The target is a bacterial protein containing a mechanosensitive ion channel MscS C-terminal domain, and the sequence used may be just one domain of it: MFIPTSVTIGYDAPWRQVQSLLLLAAERTPGLRKEPKPVVLQASLEDFYVKYTLLVCLERQQSRPFVFHALHANIQDLFNEYGVQIMSPNYVLDPAAPKVVAKKDWFAAPAHPDPPSGSSQQP

The starting design is a 67-residue minibinder: SEARRREIREHARELAGIFDRVIAKHQREIARLPPGDTERRRRLEQFVKNEKESKAEHMRRFAERLQ

Computed backbone of the complex, before any changes:
């Protein structure tokens, strides 16, 4: 069973890049089946953005919430890393500057990178 | 194995159905366009063409796995 998740991306992003980023996010996400391979389709051509839909199969259906949490985190990280803005579906005007998060800011306080196993966490 | 081949066919049919629904949605959008809206019509027609080509490529990949 193919399960969908979607992002809305401006026309200023090359569609081949968007497709590649979504497929790479799926590849990095544990709990997704490798066969059938994930599929990207451009589901809707809207006034200010394109809706891309990523279709995936789960290894275990009951893991869907946890797998999709990780998938969405990977999508956000990859799109931010490559400077591709994910737009609001209610957007009606292009922003003057890209709304992306630079890698140096991924772990703005109070977030921090995962500590090594067994380390104490601190504020 | 026959069970694996059955699963491949089921996924192919499911994915084809998803593509068909999206293509049909966009074809209905084209049908609703005013006759004078040539630029939006051109974009939507190209979009539908790309969706059909993508569907064909994915179906070919499933067919190859059944060989």

The site centres on the target's strand residues Val39 to Leu45, with Leu55 and the loop residues Met1, Phe2, Arg33, Glu35 and Pro36. The binder meets it with two helices. From the first, Glu14 hydrogen-bonds to the backbone of target Phe2, while Leu15, Ile18, Phe19 and Val22 cover hydrophobic side chains. From the second, Leu44 and Phe47 rest on target Leu45, Phe62 lies on target Pro36, and Arg65 pairs with target Glu35.

All structures and outcomes here come from computation and have not been checked in the laboratory. Every substitution is in the binder, and each mutant is compared with the parent sequence, meaning the best design so far.

The mutant Phe19Thr with Phe62Gln comes out far behind in the prediction. In the parent sequence, Phe19 covers target Val39 and Leu41, and Phe62 covers target Pro36. Both rings give way to smaller, polar groups, which plausibly removes too much hydrophobic surface. The model finds no reliable placement for the mutant, so its contacts cannot be read.

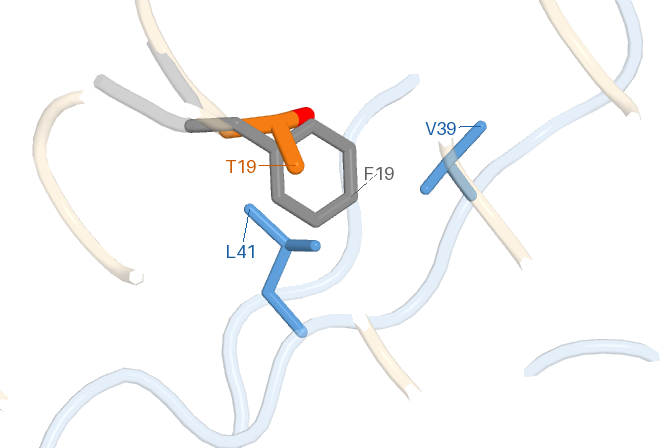
Phe19Thr beside target Val39 and Leu41, with the old side chain in gray, the new one in orange and target residues in blue. The close-ups each come from a single predicted structure, whose polar contacts are dashed; only those that persist from model to model count as bonds in the text.

His11Asp with Glu51Asn is predicted to bind far better. Asp11 lies against target Pro36, as the histidine did. Glu51 only grazed target Gln42, whereas Asn51 hydrogen-bonds to its backbone. An amide can donate a hydrogen bond as well as accept one, which suits an exposed strand and may explain the gain, although the two substitutions are not separated. Both enter the parent sequence.

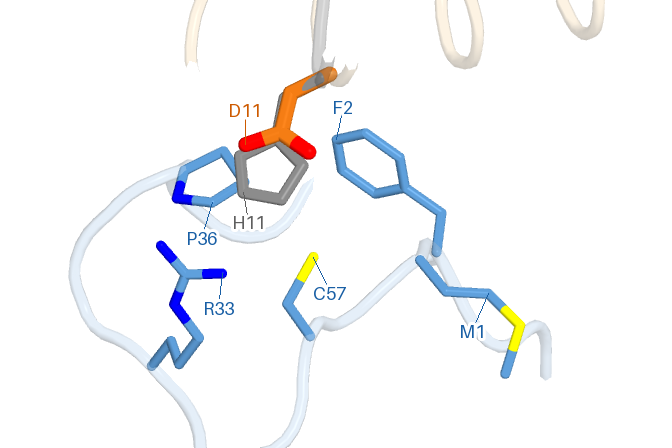
His11Asp with target Met1, Phe2, Arg33, Pro36 and Cys57.

Leu15Ile, Leu44Asp and Phe62Leu together underperform badly in silico. Ile15 still touches target Phe2 and Val39, but Leu62 falls away from target Pro36. Asp44 sets a charge against the hydrophobic target Leu45, probably a costly pairing because a leucine cannot replace the water that a carboxylate gives up.

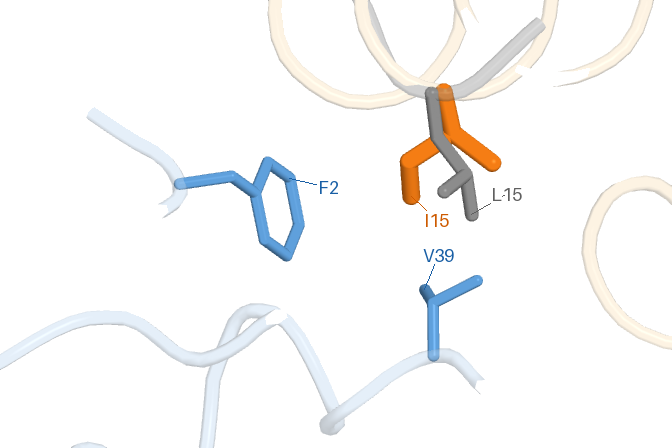
Leu15Ile with target Phe2 and Val39, the old binder superimposed on the new pose.

For Glu14Arg, Leu44Asn and Asn51Arg, the predicted effect is strongly negative. Arg14 gives up the hydrogen bond to target Phe2 and only brushes target Met1, while Asn44 leaves target Leu45. Arg51 leans on target Gln42 without bonding to its backbone. The damage could come from any of these.

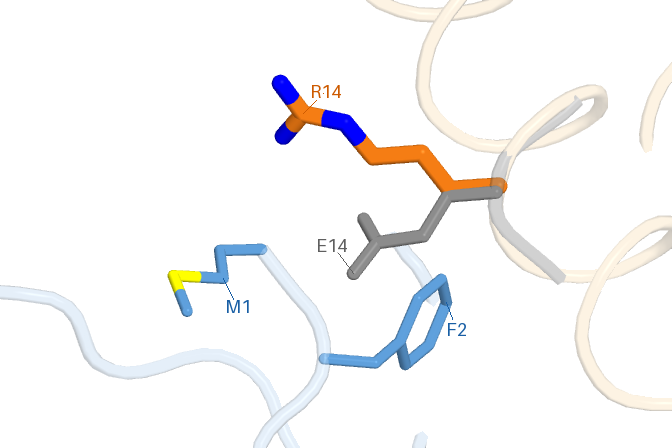
Glu14Arg near target Met1 and Phe2.

Asn51Leu with Arg65Gln is predicted to bind much worse. Leucine has no polar side-chain atoms, so the bond from position 51 to the backbone of target Gln42 disappears. Gln65 still hydrogen-bonds to target Glu35, but a neutral amide cannot reproduce the arginine's salt bridge.

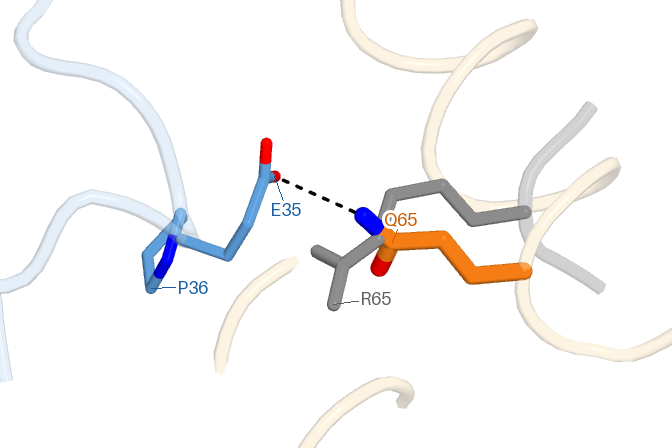
Arg65Gln beside target Glu35 and Pro36.

Arg4Glu, Arg43Lys and Asn51Tyr leave the mutant far behind in the prediction. Positions 4 and 43 have little or no target contact before or after. Tyr51 keeps the backbone bond to target Gln42 and also presses on target Leu41, while binder Val22 loses Leu41 and binder Phe19 loses target Val39. The large ring may be crowding the first helix off the strand.

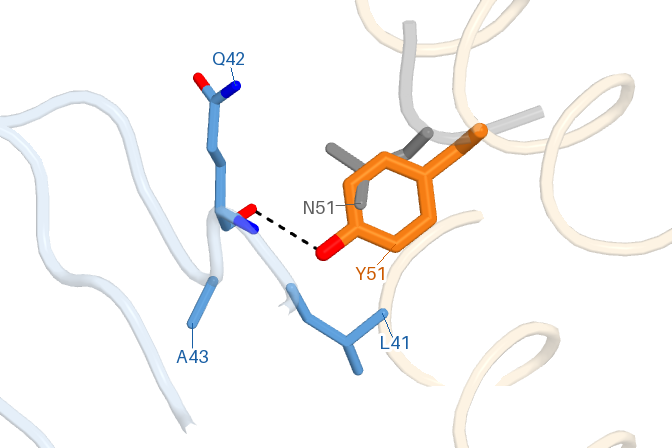
Asn51Tyr against target Leu41, Gln42 and Ala43.

Asp11Glu with Glu14Ala underperforms in silico. The longer Glu11 stays on target Pro36 and reaches target Arg33 to form a salt bridge. Ala14, however, loses the glutamate's packing on target Met1 and Phe2 and its backbone hydrogen bond. An added salt bridge does not guarantee a better design.

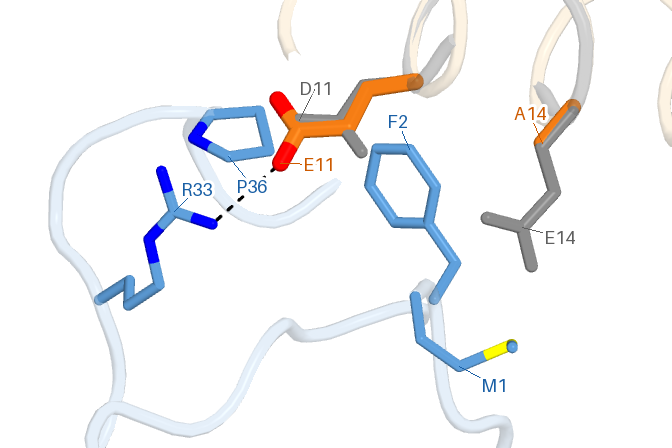
Asp11Glu and Glu14Ala with target Met1, Phe2, Arg33 and Pro36, the old binder overlaid on the new pose.

The predicted effect of Glu14Tyr with Ile18Tyr is large and negative. Tyr14 rests on target Phe2 without the hydrogen bond. Tyr18 spreads from target Leu55 onto Leu41 and Thr53, and binder Val22 again loses Leu41. The added bulk seems to displace existing packing.

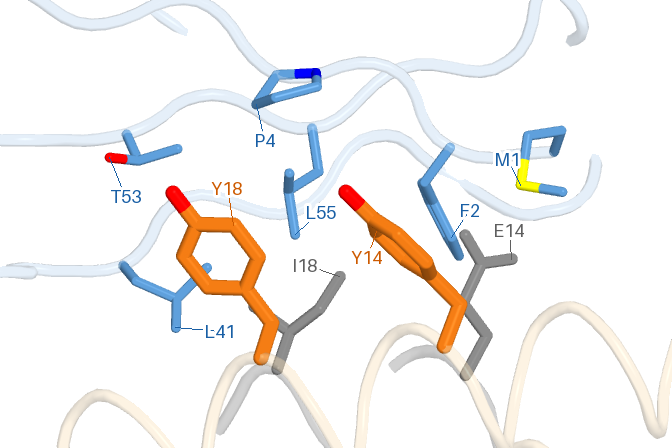
Ile18Tyr and Glu14Tyr among target Met1, Phe2, Pro4, Leu41, Thr53 and Leu55.

Phe47Gly with Arg65Tyr comes out behind in the prediction. Phe47 lay along the target strand from Gln42 to Leu45, and glycine, having no side chain, leaves that stretch largely uncovered. Tyr65 loses target Glu35. A new salt bridge between binder Arg40 and target Asp47 apparently does not compensate.

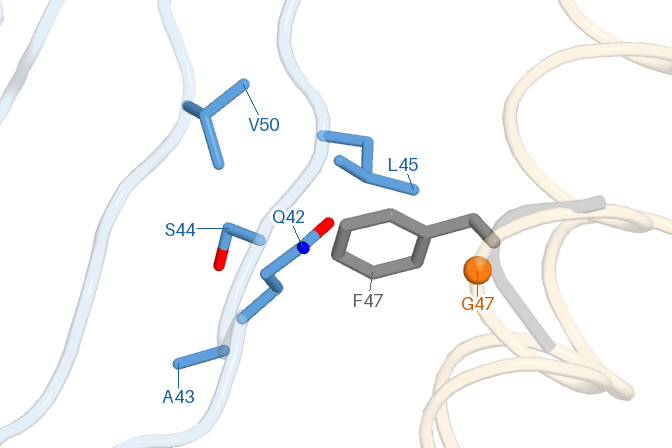
Phe47Gly over target Gln42 to Leu45 and Val50.

Phe47Ser with Arg65Trp is predicted to bind worse. Ser47 only skims target Gln42 and Leu45. Trp65 packs against target Glu35 and Pro36 but offers no charge to the glutamate. Together with the preceding mutant, this suggests a need for bulk at 47, positive charge at 65, or both.

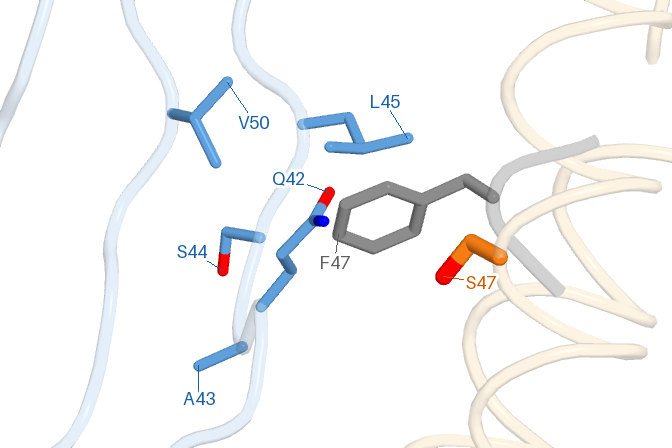
Phe47Ser near target Gln42 to Leu45 and Val50.

Glu14Gln, Asn51Tyr and Phe62Leu underperform by a wide margin in silico. Gln14 and Tyr51 preserve the backbone bonds to target Phe2 and Gln42, and Leu62 stays on target Pro36. Yet Tyr51 again occupies target Leu41 as binder Val22 leaves it, and binder Phe47 covers less of the strand. Keeping the hydrogen bonds seems insufficient when the surrounding packing shifts.

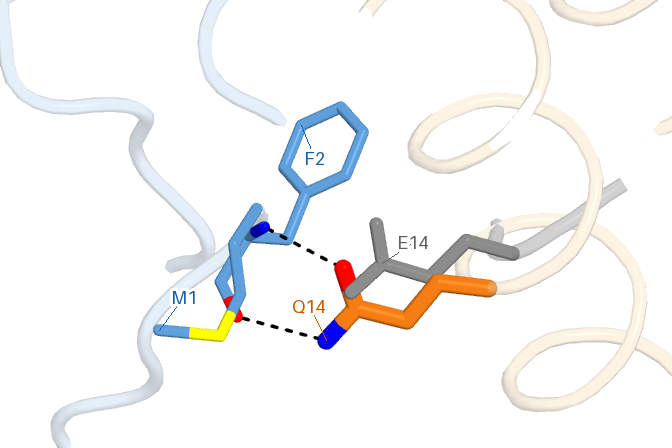
Glu14Gln beside target Met1 and Phe2.

With Glu14Ala, Phe19Met and Phe47Tyr, the predicted effect is sharply negative. Ala14 hardly reaches target Phe2, and Met19 holds target Leu41 but not Val39. Tyr47 hydrogen-bonds to the backbone of target Gln42, while binder Asn51 loses its own bond there. The new hydroxyl may be competing with the asparagine.

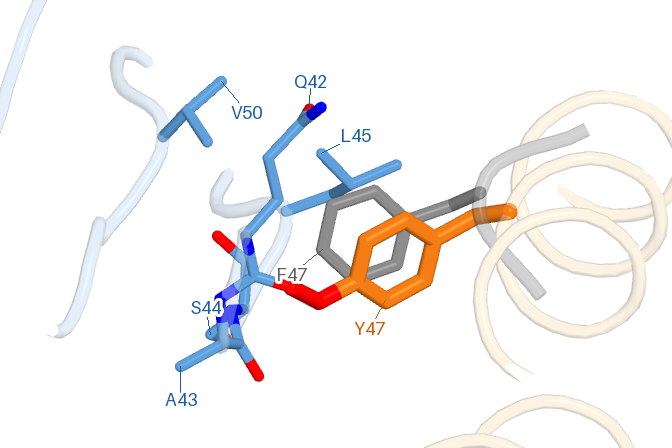
Phe47Tyr along target Gln42 to Leu45, with Val50.

Leu15Phe, Val22Glu and Phe47His are together predicted to bind far worse. No dependable complex emerges, so only the old contacts offer clues. Leu15 fitted against target Phe2 and Val39, Val22 against target Leu41 and Ala43, and Phe47 along the strand. Extra bulk, a charge and a more polar ring could each disturb this mostly hydrophobic packing.

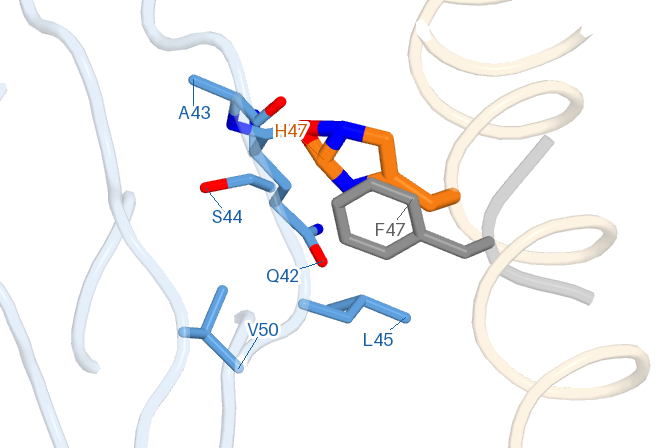
Phe47His with target Gln42 to Leu45 and Val50.

The mutant carrying Glu29Arg, Phe47Tyr and His58Phe falls far behind in the prediction. Arg29 gains a hydrogen bond to the backbone of target Leu45, Tyr47 bonds to target Gln42, and Phe58 replaces the histidine on target Val39. Binder Phe19 slips off target Leu41, but the contacts do not clearly account for so large a drop.

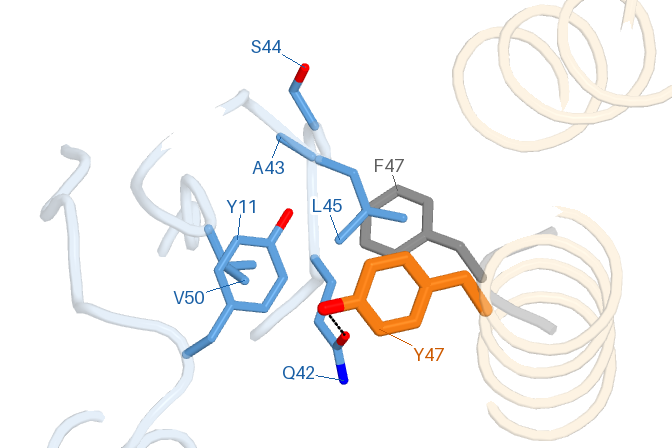
Phe47Tyr amid target Tyr11, Gln42 to Leu45 and Val50.

His26Asn, Gln46Asn and Glu57Gly outperform the parent sequence in silico. Asn26 gives up the histidine's contact with target Ser44, Asn46 just grazes target Gln42, and position 57 stays clear of the target. Elsewhere, binder Arg43, Phe47 and Asn50 gain packing on target Leu45, Val50 and Trp15, respectively. The benefit may therefore be indirect, through a resettling of the second helix. All three substitutions are carried forward.

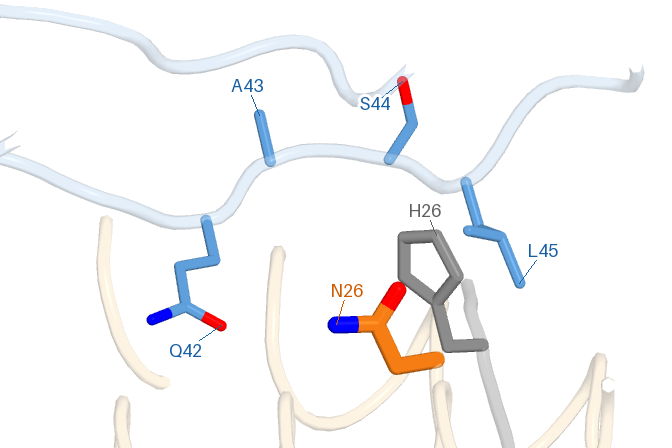
His26Asn near target Gln42, Ala43, Ser44 and Leu45.

Glu14Tyr, Asn46Gln and Phe47Leu have a negative predicted effect. Tyr14 again lacks the bond to target Phe2, and the restored Gln46 makes no lasting contact. Leu47 stays on the strand but no longer reaches target Val50, and binder Asn50 loses target Trp15. Much of the packing just gained is undone.

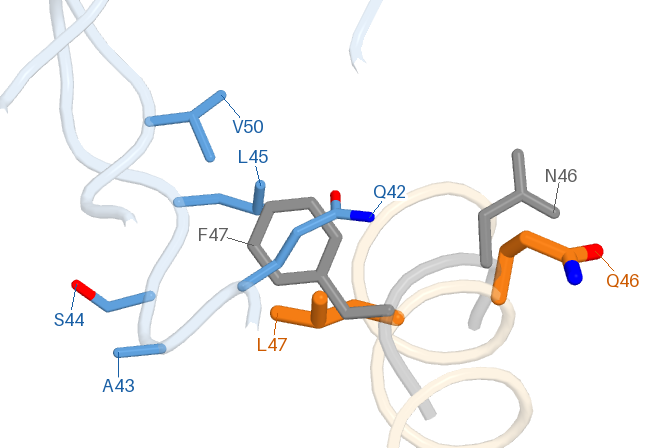
Phe47Leu and Asn46Gln with target Gln42 to Leu45 and Val50.

Ala24Gly, Arg43Ile and Phe47Met come out ahead in the prediction. Position 24 does not touch the target. Ile43 keeps the arginine's contacts with target Tyr11 and Leu45, now with a wholly hydrophobic side chain. Met47 matches the phenylalanine's reach to target Gln42, Ser44, Leu45 and Val50, perhaps because it is long and flexible. Binder Arg40 also gains a bond to the backbone of target Glu46. No single substitution can be credited, and this mutant becomes the parent sequence.

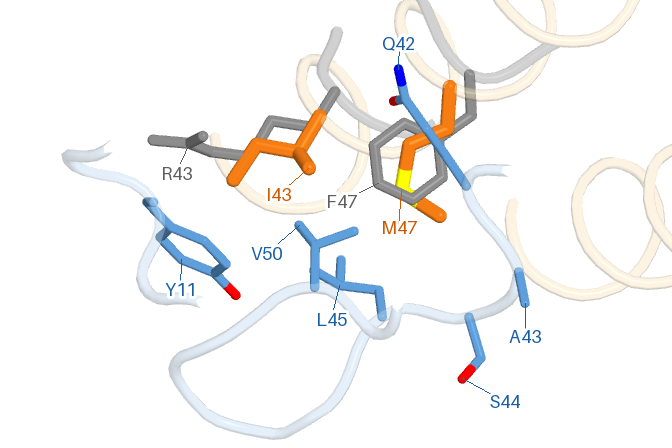
Phe47Met and Arg43Ile with target Tyr11, Gln42 to Leu45 and Val50.

Ile18Leu, Phe19Asp and Val22Ile are predicted to bind much worse. Leu18 keeps target Leu55, but Ile22 retains only target Ala43, and Asp19 leaves target Val39 and scarcely meets Leu41. Placing a carboxylate at this hydrophobic patch is the likeliest cause.

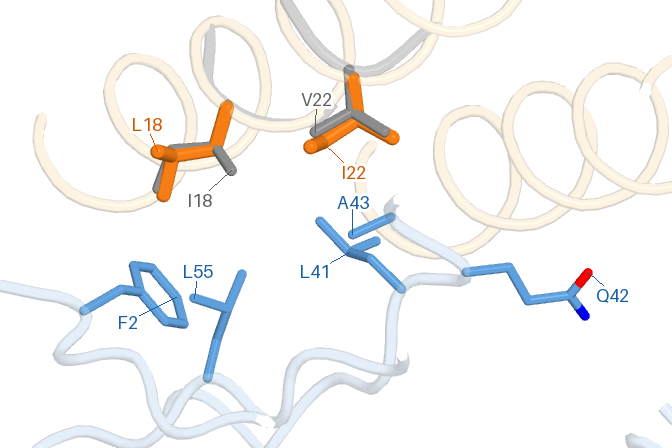
Val22Ile and Ile18Leu with target Phe2, Leu41, Gln42, Ala43 and Leu55.

Asp11Gln, Glu14Lys and Phe19Ile leave the prediction essentially unchanged, and the parent sequence is retained. Gln11 stays on target Pro36, and Ile19 holds target Leu41 without Val39. Lys14 loses target Met1 and Phe2, but binder Ile18 now packs on Phe2, which may compensate. Neither Glu14 nor a ring at 19 appears indispensable in this combination.

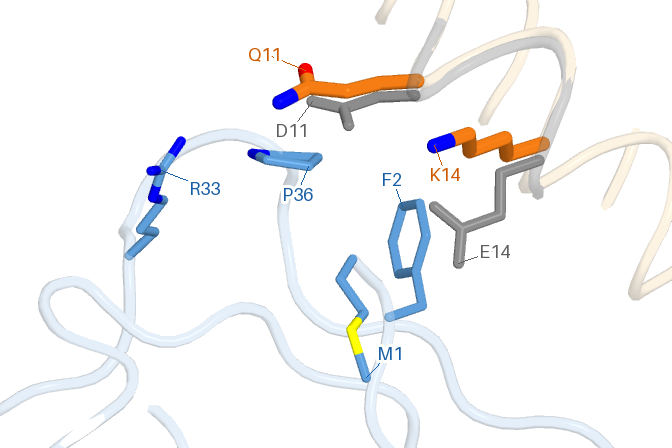
Asp11Gln and Glu14Lys near target Met1, Phe2, Arg33 and Pro36.

The best design carries His11Asp, Ala24Gly, His26Asn, Arg43Ile, Gln46Asn, Phe47Met, Glu51Asn and Glu57Gly. It has a confidently modelled interface and is predicted to bind far better than the starting design: SEARRREIREDARELAGIFDRVIGKNQREIARLPPGDTERRRILENMVKNNKESKAGHMRRFAERLQ

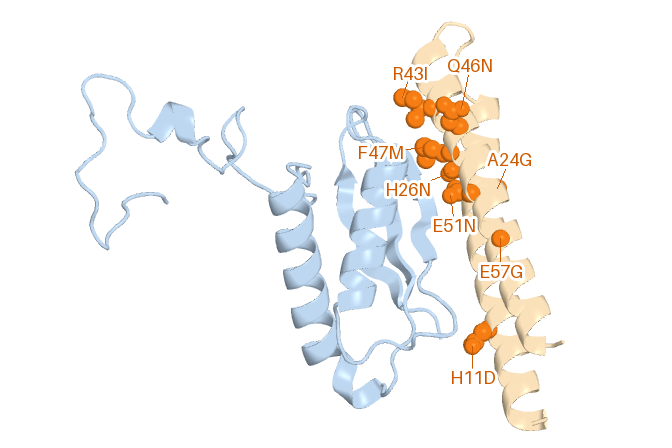
The final complex, with the target in pale blue, the binder in pale orange and side chains that differ from the start as orange spheres.

Because substitutions always came in groups, preferences at single positions remain inferences. The predictions favor hydrophobic cover for target Phe2, Val39, Leu41 and Leu55, supplied by binder Leu15, Ile18, Val22 and phenylalanine or perhaps isoleucine at 19. Around target Leu45, they favor binder Ile43 and Leu44, with methionine or phenylalanine at 47 reaching to target Val50. They also favor binder Phe62 on target Pro36.

Among polar contacts, the predictions favor the compact binder Asn51 bonding to the backbone of target Gln42, and binder Arg65 pairing with target Glu35. Glutamate at 14, bonded to the backbone of target Phe2, is a reasonable default, though one mutant does as well without it. The models disfavor polar or charged side chains at binder positions 19, 22 and 44, very small ones at 47, and tyrosine at 18, 47 or 51, where new contacts tend to come at the expense of existing ones.